# A minibinder against a DarT domain-containing protein

Our target is a DarT domain-containing protein: MLAMRLTSVATERATTGNTQNHEGIELLNHYGISYLYHITHINNLPSILASGLLSHSLAHQQCDLTDISDLEVNARRTLKDPIFRRHLHEYVPTYFTPRNPMSYLRRELANELVILKLNRELLLQADSLFTDGNAACCQTHFFNNLNALDQLDWDCLNSRYWNDYIGGKRKRCAEMLIPNSIKTQNIMQIAVNGSSTLRTALQSTGKSISVVLQPELFF

Our starting binder is: MRYRFSRWMLFDDLEYFLFYLLFEIDREEFEKFLSNLREIFKSFGFDLSDEEYEEYVRFYRRMFDELR

Predicted structure:
């Protein structure tokens, strides 16, 4: 709804002053995009803080353990994006909302999961992509131009219940695909569901990243 | 500074990877994936106990059924 977009203007601050990103920032504000969201197990925090949040492909490339071809037992079914022709595993997947079907399916693990609230400017990178739904679904379109943000179903993305929308599960999993890795400096906040998870996350971060208790972002 | 791949990263990757596929694969392909799950974990150096394997199988089947 239009009212949600009007509130996004107040969240723009402290940008780096890079003038080439000015129009991109205005589009992010217009659509109310404050963060990119990524959900992960809390035990991954030490490695993420040390090395960044890596794409599946990059993580395996940096490990001395497994031939990447062995991990592609389903490689004949692995999709490539239609714009850069990269395997989806070469991107770090992020979402417009943490309350989506993927996190719902993992709801039993809410006290073991954390939500990474990531720098929205990652979407301004020239080789970043976004989608109007789950990236693996055949109906989903890929975009590399922020002007195409009007192609997303924002009513569904901002809704309480995705089941009220045709294709709601797919649409609610709209993604922003960030190539290769997300550096630790782009993790703006870590949201957690409960106080024990808060304590563990604070220990892992050493207060280098803001950790916030936001159970409303979980199921 | 050495990147260490953990079983928790494998868990996240498998859930994300499977979530990508659940819109596109049928039950037969899904069950084949489940039958390979122990070998996938073993290739990363993780031996699943029978109890752990059954827990993952139950979890992934629920995901598949709930998405349909």
């Amino acid at each position: 709804m239009l009212a949600m977009r009007l509130t996004s203007v107040a969240t723009e601050r402290a940008t780096t002053g890079n003038t080439q990103n000015h129009e991109g920032i205005e589009l992010l504000n217009h659509y109310g995009i404050s963060y990119l969201y990524h959900i992960t197990h809390i035990n991954n925090l030490p490695s993420i803080l040390a090395s960044g949040l890596l794409s599946h492909s990059l993580a395996h490339q940096q490990c001395d353990l497994t031939d990447i071809s062995d991990l592609e037992v389903n490689a004949r079914r692995t999709l490539k994006d239609p714009i850069f022709r990269r395997h989806l595993h070469e991107y770090v997947p992020t979402y417009f909302t943490p309350r989506n079907p993927m996190s719902y399916l993992r709801r039993e693990l809410a006290n073991e999961l954390v939500i990474l609230k990531l720098n929205r400017e990652l979407l301004l990178q020239a080789d970043s992509l976004f989608t109007d739904g789950n990236a693996a679904c055949c109906q989903t379109h890929f975009f590399n131009n922020l002007n195409a943000l009007d192609q997303l179903d924002w009513d569904c993305l901002n809704s309480r219940y995705w089941n009220d929308y045709i294709g709601g599960k797919r649409k609610r999993c709209a993604e922003m695909l960030i190539p290769n890795s997300i550096k630790t400096q782009n993790i703006m906040q870590i949201a957690v569901n409960g106080s024990s998870t808060l304590r563990t996350a604070l220990q892992s971060t050493g207060k280098s990243i803001s950790v916030v208790l936001q159970p409303e972002l979980f199921f | 500074m050495r990147y260490r791949f953990s079983r928790w990263m494998l868990f996240d990757d498998l859930e994300y990877f499977l979530f990508y596929l659940l819109f596109e694969i049928d039950r037969e392909e899904f069950e084949k994936f489940l039958s390979n799950l122990r070998e996938i974990f073993k290739s990363f150096g993780f031996d699943l106990s029978d109890e752990e394997y059954e827990e993952y199988v139950r979890f992934y089947r629920r995901m598949f059924d709930e998405l349909r």

Every structure and outcome here is computed rather than measured, so real binding may differ.

## The edges of the interface

We begin with L67A, for which we'd expect binding on par with the starting sequence, our working design. In the binder's third helix, Leu67 rests against target Leu105 and makes a backbone hydrogen bond to target Lys169. Alanine gives up the packing but keeps the bond, which needs no particular side chain. The leucine's bulk seems dispensable, but removing it gains nothing, so it stays.

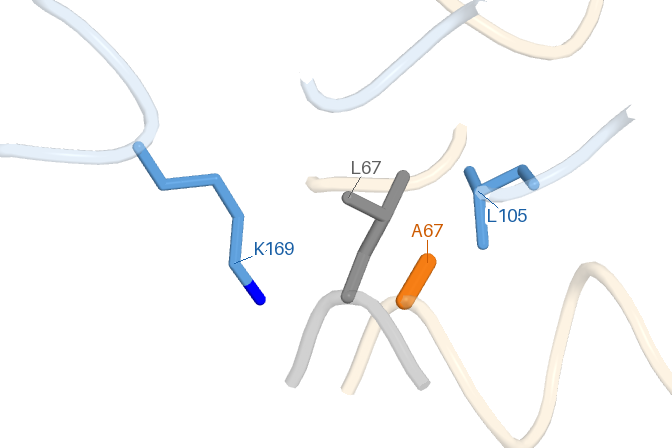
L67A near target Leu105 and Lys169, with the old side chain gray, the new one orange and target residues blue. Only one of the repeated predictions is pictured each time, with dashes for its possible hydrogen bonds; some don't hold up in repeat predictions, and the text doesn't count them.

Next, R4L/M9F/L21K versus the working design: predicted binding is worse. Before the swaps, binder Arg4 grazes target Ser47, the backbone of binder Met9 hydrogen-bonds to target Asn44, and binder Leu21 has no consistent partner. The candidate can't be placed reliably on the target, and we can't tell which swap is responsible.

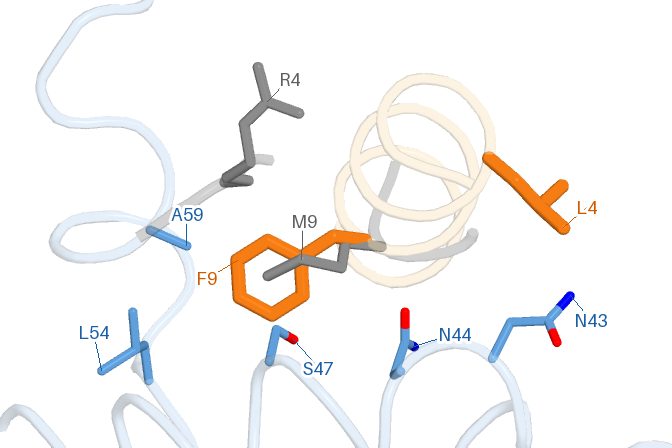
M9F and R4L, with target Asn43, Asn44 and Ser47.

With M63V, this binder is predicted to grip the target about the same. Met63, in the binder's third helix, leans on target Leu105, and valine does too. A shorter hydrophobic side chain apparently does the job, though no better, so we keep methionine.

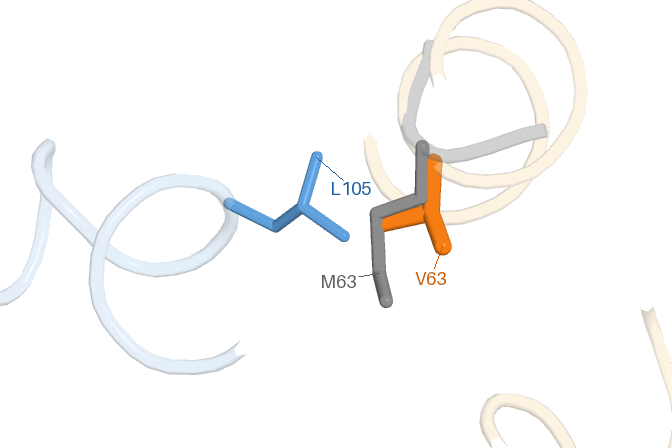
M63V beside target Leu105.

Here's what S43A does: it leaves predicted affinity about where it was. Ser43, in the binder's second helix, hydrogen-bonds through its backbone to target Thr66. Alanine has no lasting contact, but a bond appears between binder Asp13 and target His60, perhaps offsetting the loss. The working design stands.

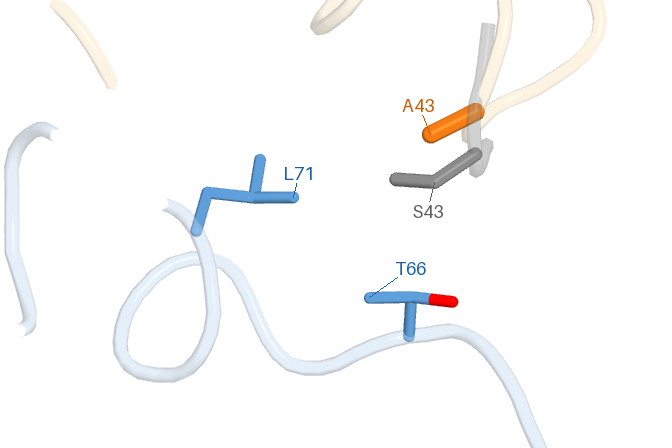
S43A with target Thr66 and Leu71.

## The aromatic side chains and the patch at target Leu105

For the R2K/F23M/F44Y candidate, we'd expect binding to match the working design's. Binder Lys2 only brushes target Asp64. In the binder's first helix, Phe23 lies against target Asn134, Cys137, Lys169 and Arg170, whereas methionine just reaches Asn134. In the second helix, Tyr44 keeps phenylalanine's packing against target His60, adds a hydrogen bond to it, and meets target Leu65. A gain and a loss may be cancelling, and none of these swaps is adopted here.

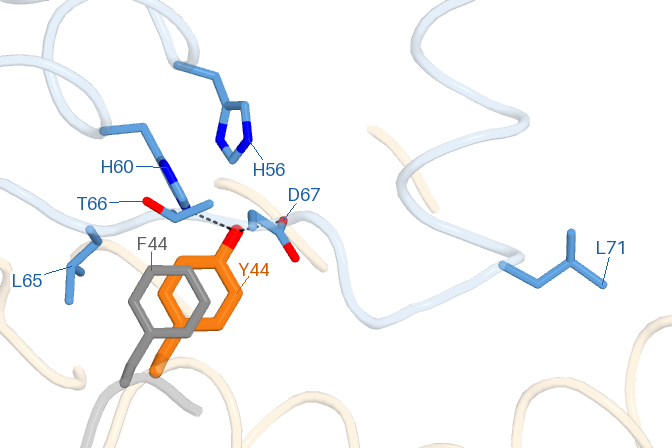
F44Y with target His56, His60 and Leu65.

Now Y20K against the working design: the prediction is a tie. Tyr20, in the binder's first helix, touches target Leu88 and Ala136 and hydrogen-bonds to target Glu175. Lysine keeps the Ala136 contact, forms a salt bridge with Glu175 and bonds to target Asn134. That looks like another way of satisfying the same acid, and we stay with tyrosine.

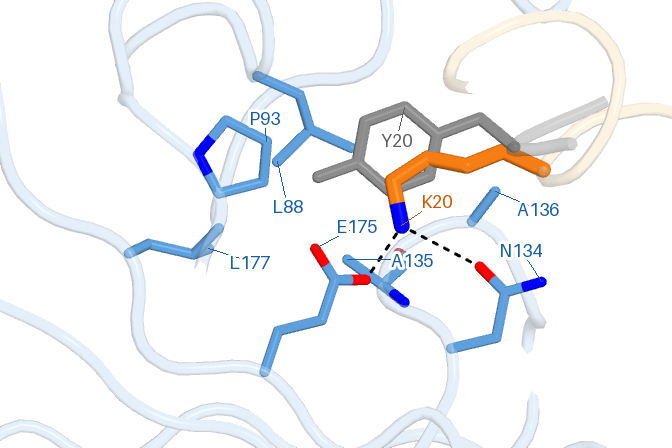
Y20K with target Leu88, Asn134, Ala136 and Glu175.

With Y3D/F23T/S43L, the modelled grip is worse, and no dependable binding arrangement emerges. Binder Tyr3 normally lies across target Ser51, Leu54, Ala59 and Cys63, an uncharged patch that probably suits aspartate poorly. Threonine also offers far less surface than binder Phe23, while leucine replaces the serine that bonds to target Thr66. Losing both rings is a plausible cause, but no swap is isolated.

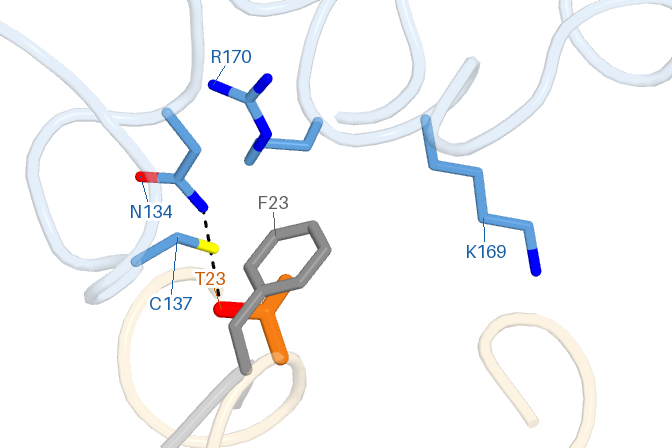
F23T with target Asn134, Cys137, Lys169 and Arg170.

Here's what Y16D does: it lowers predicted affinity. Tyr16, in the middle of the binder's first helix, nestles against target Pro93, Tyr95 and Met102 and hydrogen-bonds to target Glu175. With aspartate, the binder's placement becomes uncertain. The likely trouble is that we remove a ring from hydrophobic surroundings and bring a negative charge near a glutamate.

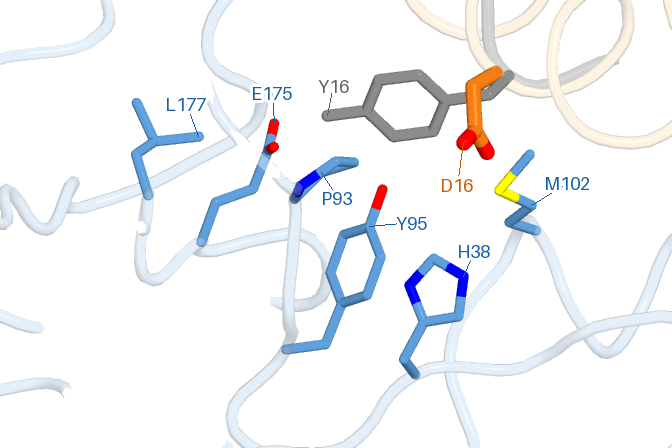
Y16D with target Pro93, Tyr95, Met102 and Glu175.

For M63G, we'd expect binding level with the working design's. Glycine has hardly any of methionine's contact with target Leu105, and binder Glu66 also leaves that leucine, while binder Leu67 picks up target Pro101. Packing from position 63 seems to contribute little. We don't carry the swap forward.

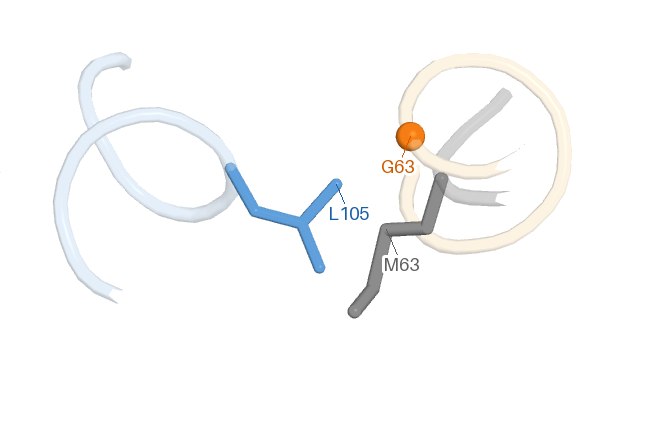
M63G beside target Leu105.

Compare Y20F with the working design, and predicted binding is equivalent. Without the hydroxyl, the bond to target Glu175 disappears. The ring now sits against target Arg76 and Ala136, its backbone bonds to Arg76, and binder Leu14 and Phe17 gain packing on target Ile68. These contacts may compensate, but tyrosine stays.

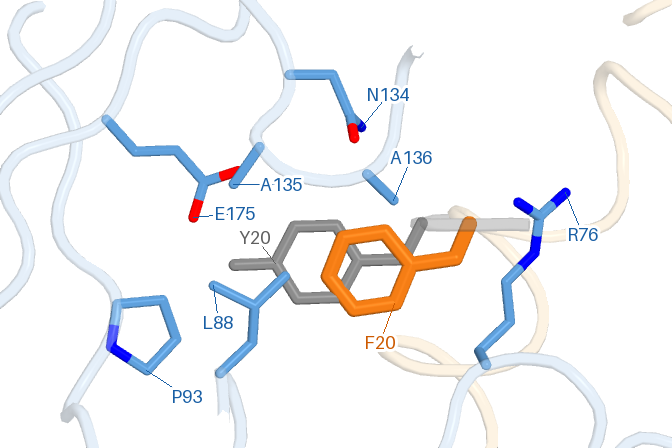
Y20F with target Arg76, Ala136 and Glu175.

With M63E, the binder is predicted to hold the target less well, and its position can't be settled. Valine and even glycine are tolerated here, so lost methionine packing is an unlikely explanation. More probably, a charged carboxylate is unwelcome beside target Leu105, where it could lose water without gaining a partner.

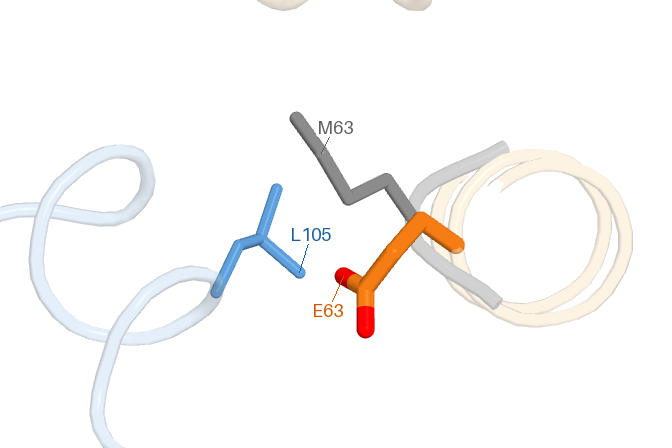
M63E laid onto the earlier design's pose, beside target Leu105.

## The acidic side chains and their surroundings

Here's what E24D/S43T/R68K does: it keeps computed affinity about the same. Binder Glu24 hydrogen-bonds to the backbone of target Cys138, while the shorter aspartate only skims target Arg76 and Ala136. Binder Thr43 packs against target Thr66 instead of bonding to it, and the terminal Lys68 loses arginine's faint touch on target Lys169. None of these contacts looks decisive, and the working design is unchanged.

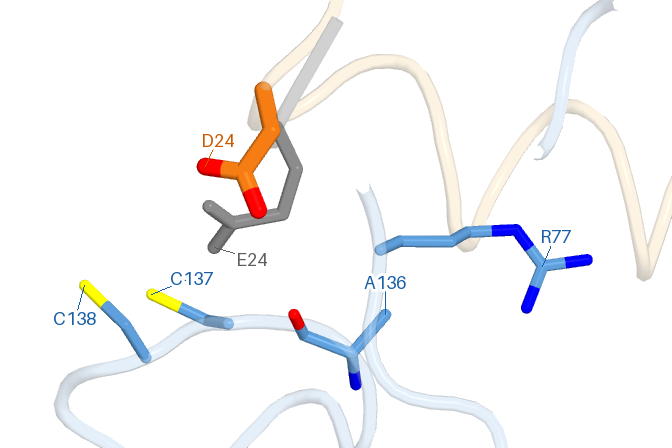
E24D with target Ala136, Cys137 and Cys138.

For E15K/I25L/F44K, we'd expect weaker binding than the working design's. Binder Glu15 forms a salt bridge with target Arg106, so lysine could turn attraction into repulsion. The other lysine removes the ring resting on target His60, while binder Ile25 has no regular contact to lose. Either lysine could be at fault, and there is no trustworthy complex to inspect.

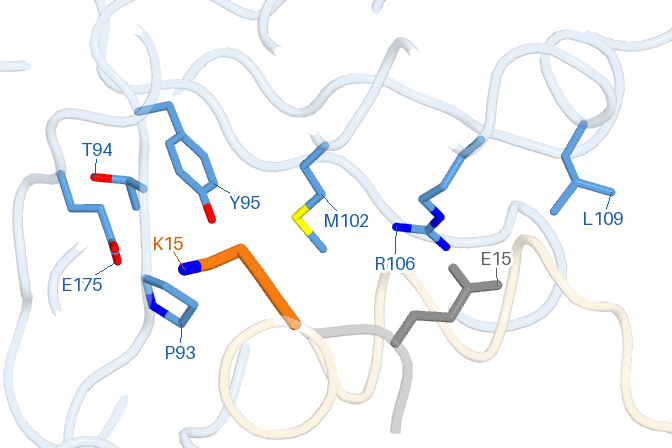
E15K laid onto the earlier design's pose, with target Met102, Arg106 and Leu109.

Then Y20F/F59I/E66A versus the working design: predicted to be worse, again with no clear placement. In the binder's third helix, Phe59 lies against target Arg106, and Glu66 touches target Leu105, pairs with target Arg107 and bonds through its backbone to target Lys169. Since Y20F alone is tolerated, suspicion falls on the third-helix swaps or on the combination.

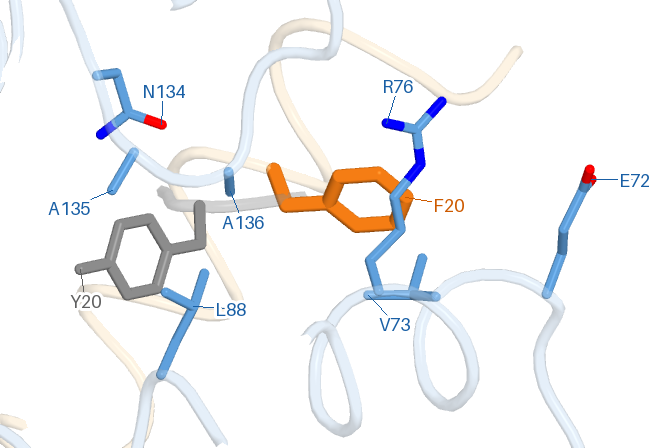
Y20F with target Arg76, Leu88 and Ala136.

With D12E, this binder is predicted to grip the target far better. Asp12, in the binder's first helix, hydrogen-bonds to target Thr40, Asn44 and the backbone of His41, and forms a salt bridge with target Arg106. Glutamate keeps that whole network and also packs against Arg106.

Nearby, binder Asp13 gains a bond to target His60, and binder Phe17 meets target His56 and Leu71, although some packing goes, including binder Phe11 on target Leu109. Perhaps the extra methylene lets the acid hold its partners while the helix settles more comfortably. This candidate becomes the working design.

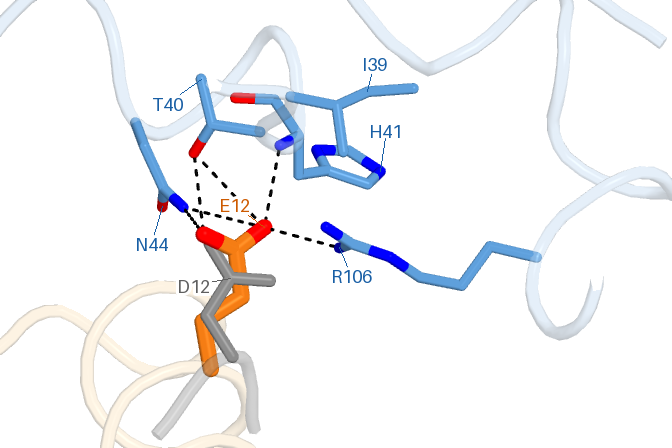
D12E with target Thr40, His41, Asn44 and Arg106.

Here's what E12A/D13N/F44L does to that design: it sharply lowers predicted affinity. Binder Ala12 has no carboxylate to sustain the polar network and scarcely reaches target Thr40 and Asn44. Binder Asn13 bonds to the backbone of target Leu54 instead of to target His56 and His60. Leucine at 44 only grazes target Leu65, where phenylalanine had been covering target His60, Cys63 and Leu65. The binder shifts, and its Tyr3 loses packing too. All three swaps could contribute.

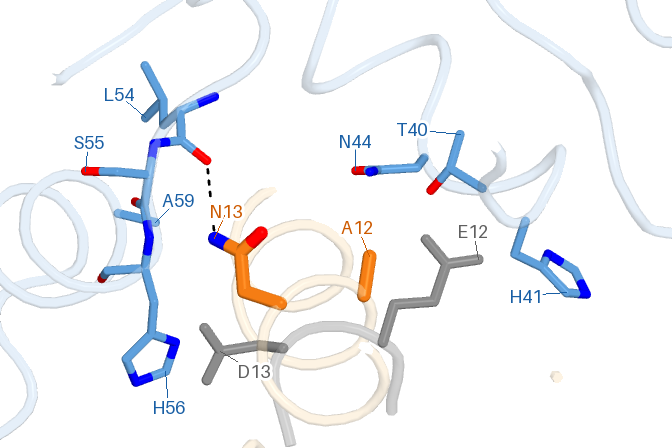
E12A and D13N with target Thr40, Asn44, Leu54 and His56.

For E15F/L21V/F44Y, we'd expect stronger binding than the working design's. Binder Phe15 gives up the salt bridge to target Arg106 and lies across target Met102, Leu105 and Arg106, whose nonpolar portions plausibly suit a ring. Binder Val21 touches target Leu71, where leucine had been meeting target Arg77 and Thr78. Binder Tyr44 keeps the ring's packing, extends it to target Ile68, and hydrogen-bonds to target His60 and the backbone of Leu65.

F44Y also appears in an earlier candidate that ties, and it is never tested alone, so the credit belongs to the set. All three swaps enter the working design.

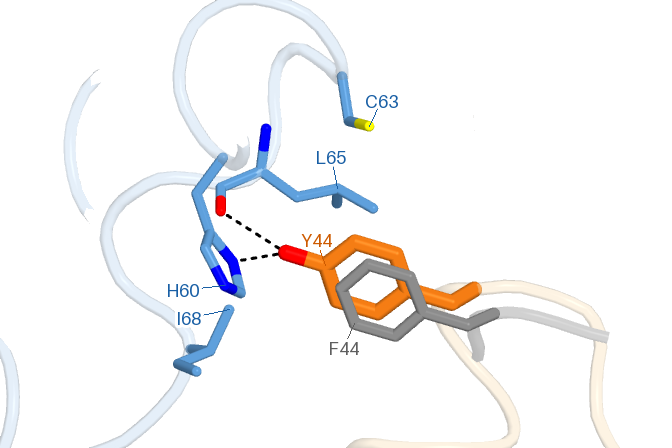
F44Y with target His60, Cys63, Leu65 and Ile68.

Now D13N alone against this working design: predicted binding is far worse. Binder Asp13 packs against and hydrogen-bonds to target His56 and His60, while asparagine holds only His56. Binder Val21, Phe23 and Tyr44 also lose some packing. Because the amide is nearly the same size as the acid, the cause is probably the lost charge or the replacement of an accepting oxygen with a donor. We keep aspartate.

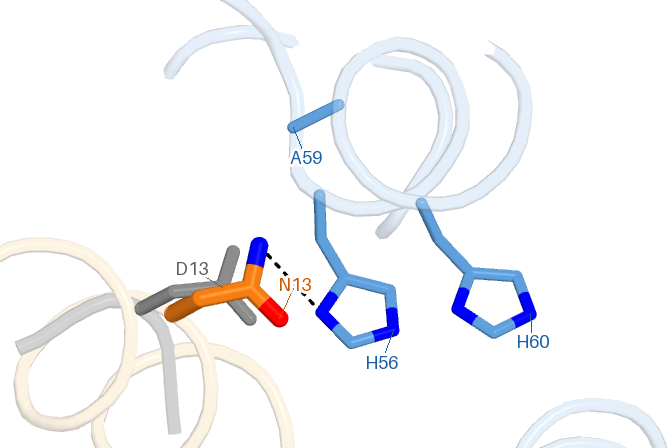
D13N with target His56, Ala59 and His60.

## The interface as a whole

The best design overall carries D12E/E15F/L21V/F44Y. It is predicted to bind far better than the start, and its interface is modelled with confidence.

Its sequence is: MRYRFSRWMLFEDLFYFLFYVLFEIDREEFEKFLSNLREIFKSYGFDLSDEEYEEYVRFYRRMFDELR

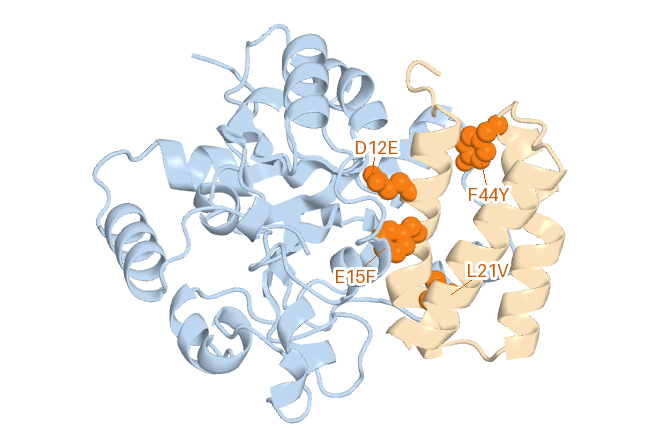
The whole final complex, with the target pale blue, the binder pale orange and the D12E/E15F/L21V/F44Y side chains as orange spheres.

So what does this target want? Above all, the predictions favor neighbouring acids on the binder's first helix: glutamate at 12, reaching target Thr40, His41, Asn44 and Arg106, and aspartate at 13, engaging target His56 and His60. Single swaps support both choices.

Around those acids, they favor aromatic side chains. Binder Tyr16, against target Pro93 and Met102, has the most direct support. Binder Phe15 and Tyr44 are favored as a set with Val21, while the case for keeping Tyr3, Phe23 and Phe59, along with Glu66, rests on combined swaps. There is more freedom at binder position 20, which accepts tyrosine, phenylalanine or lysine, and at 43, 63 and 67, which tolerate small neutral residues.

What the predictions tell us to avoid is neutralizing the binder's Asp13, putting an acid at 16 or 63 and, less certainly, stripping the carboxylate from 12 or placing lysine at 15 or 44.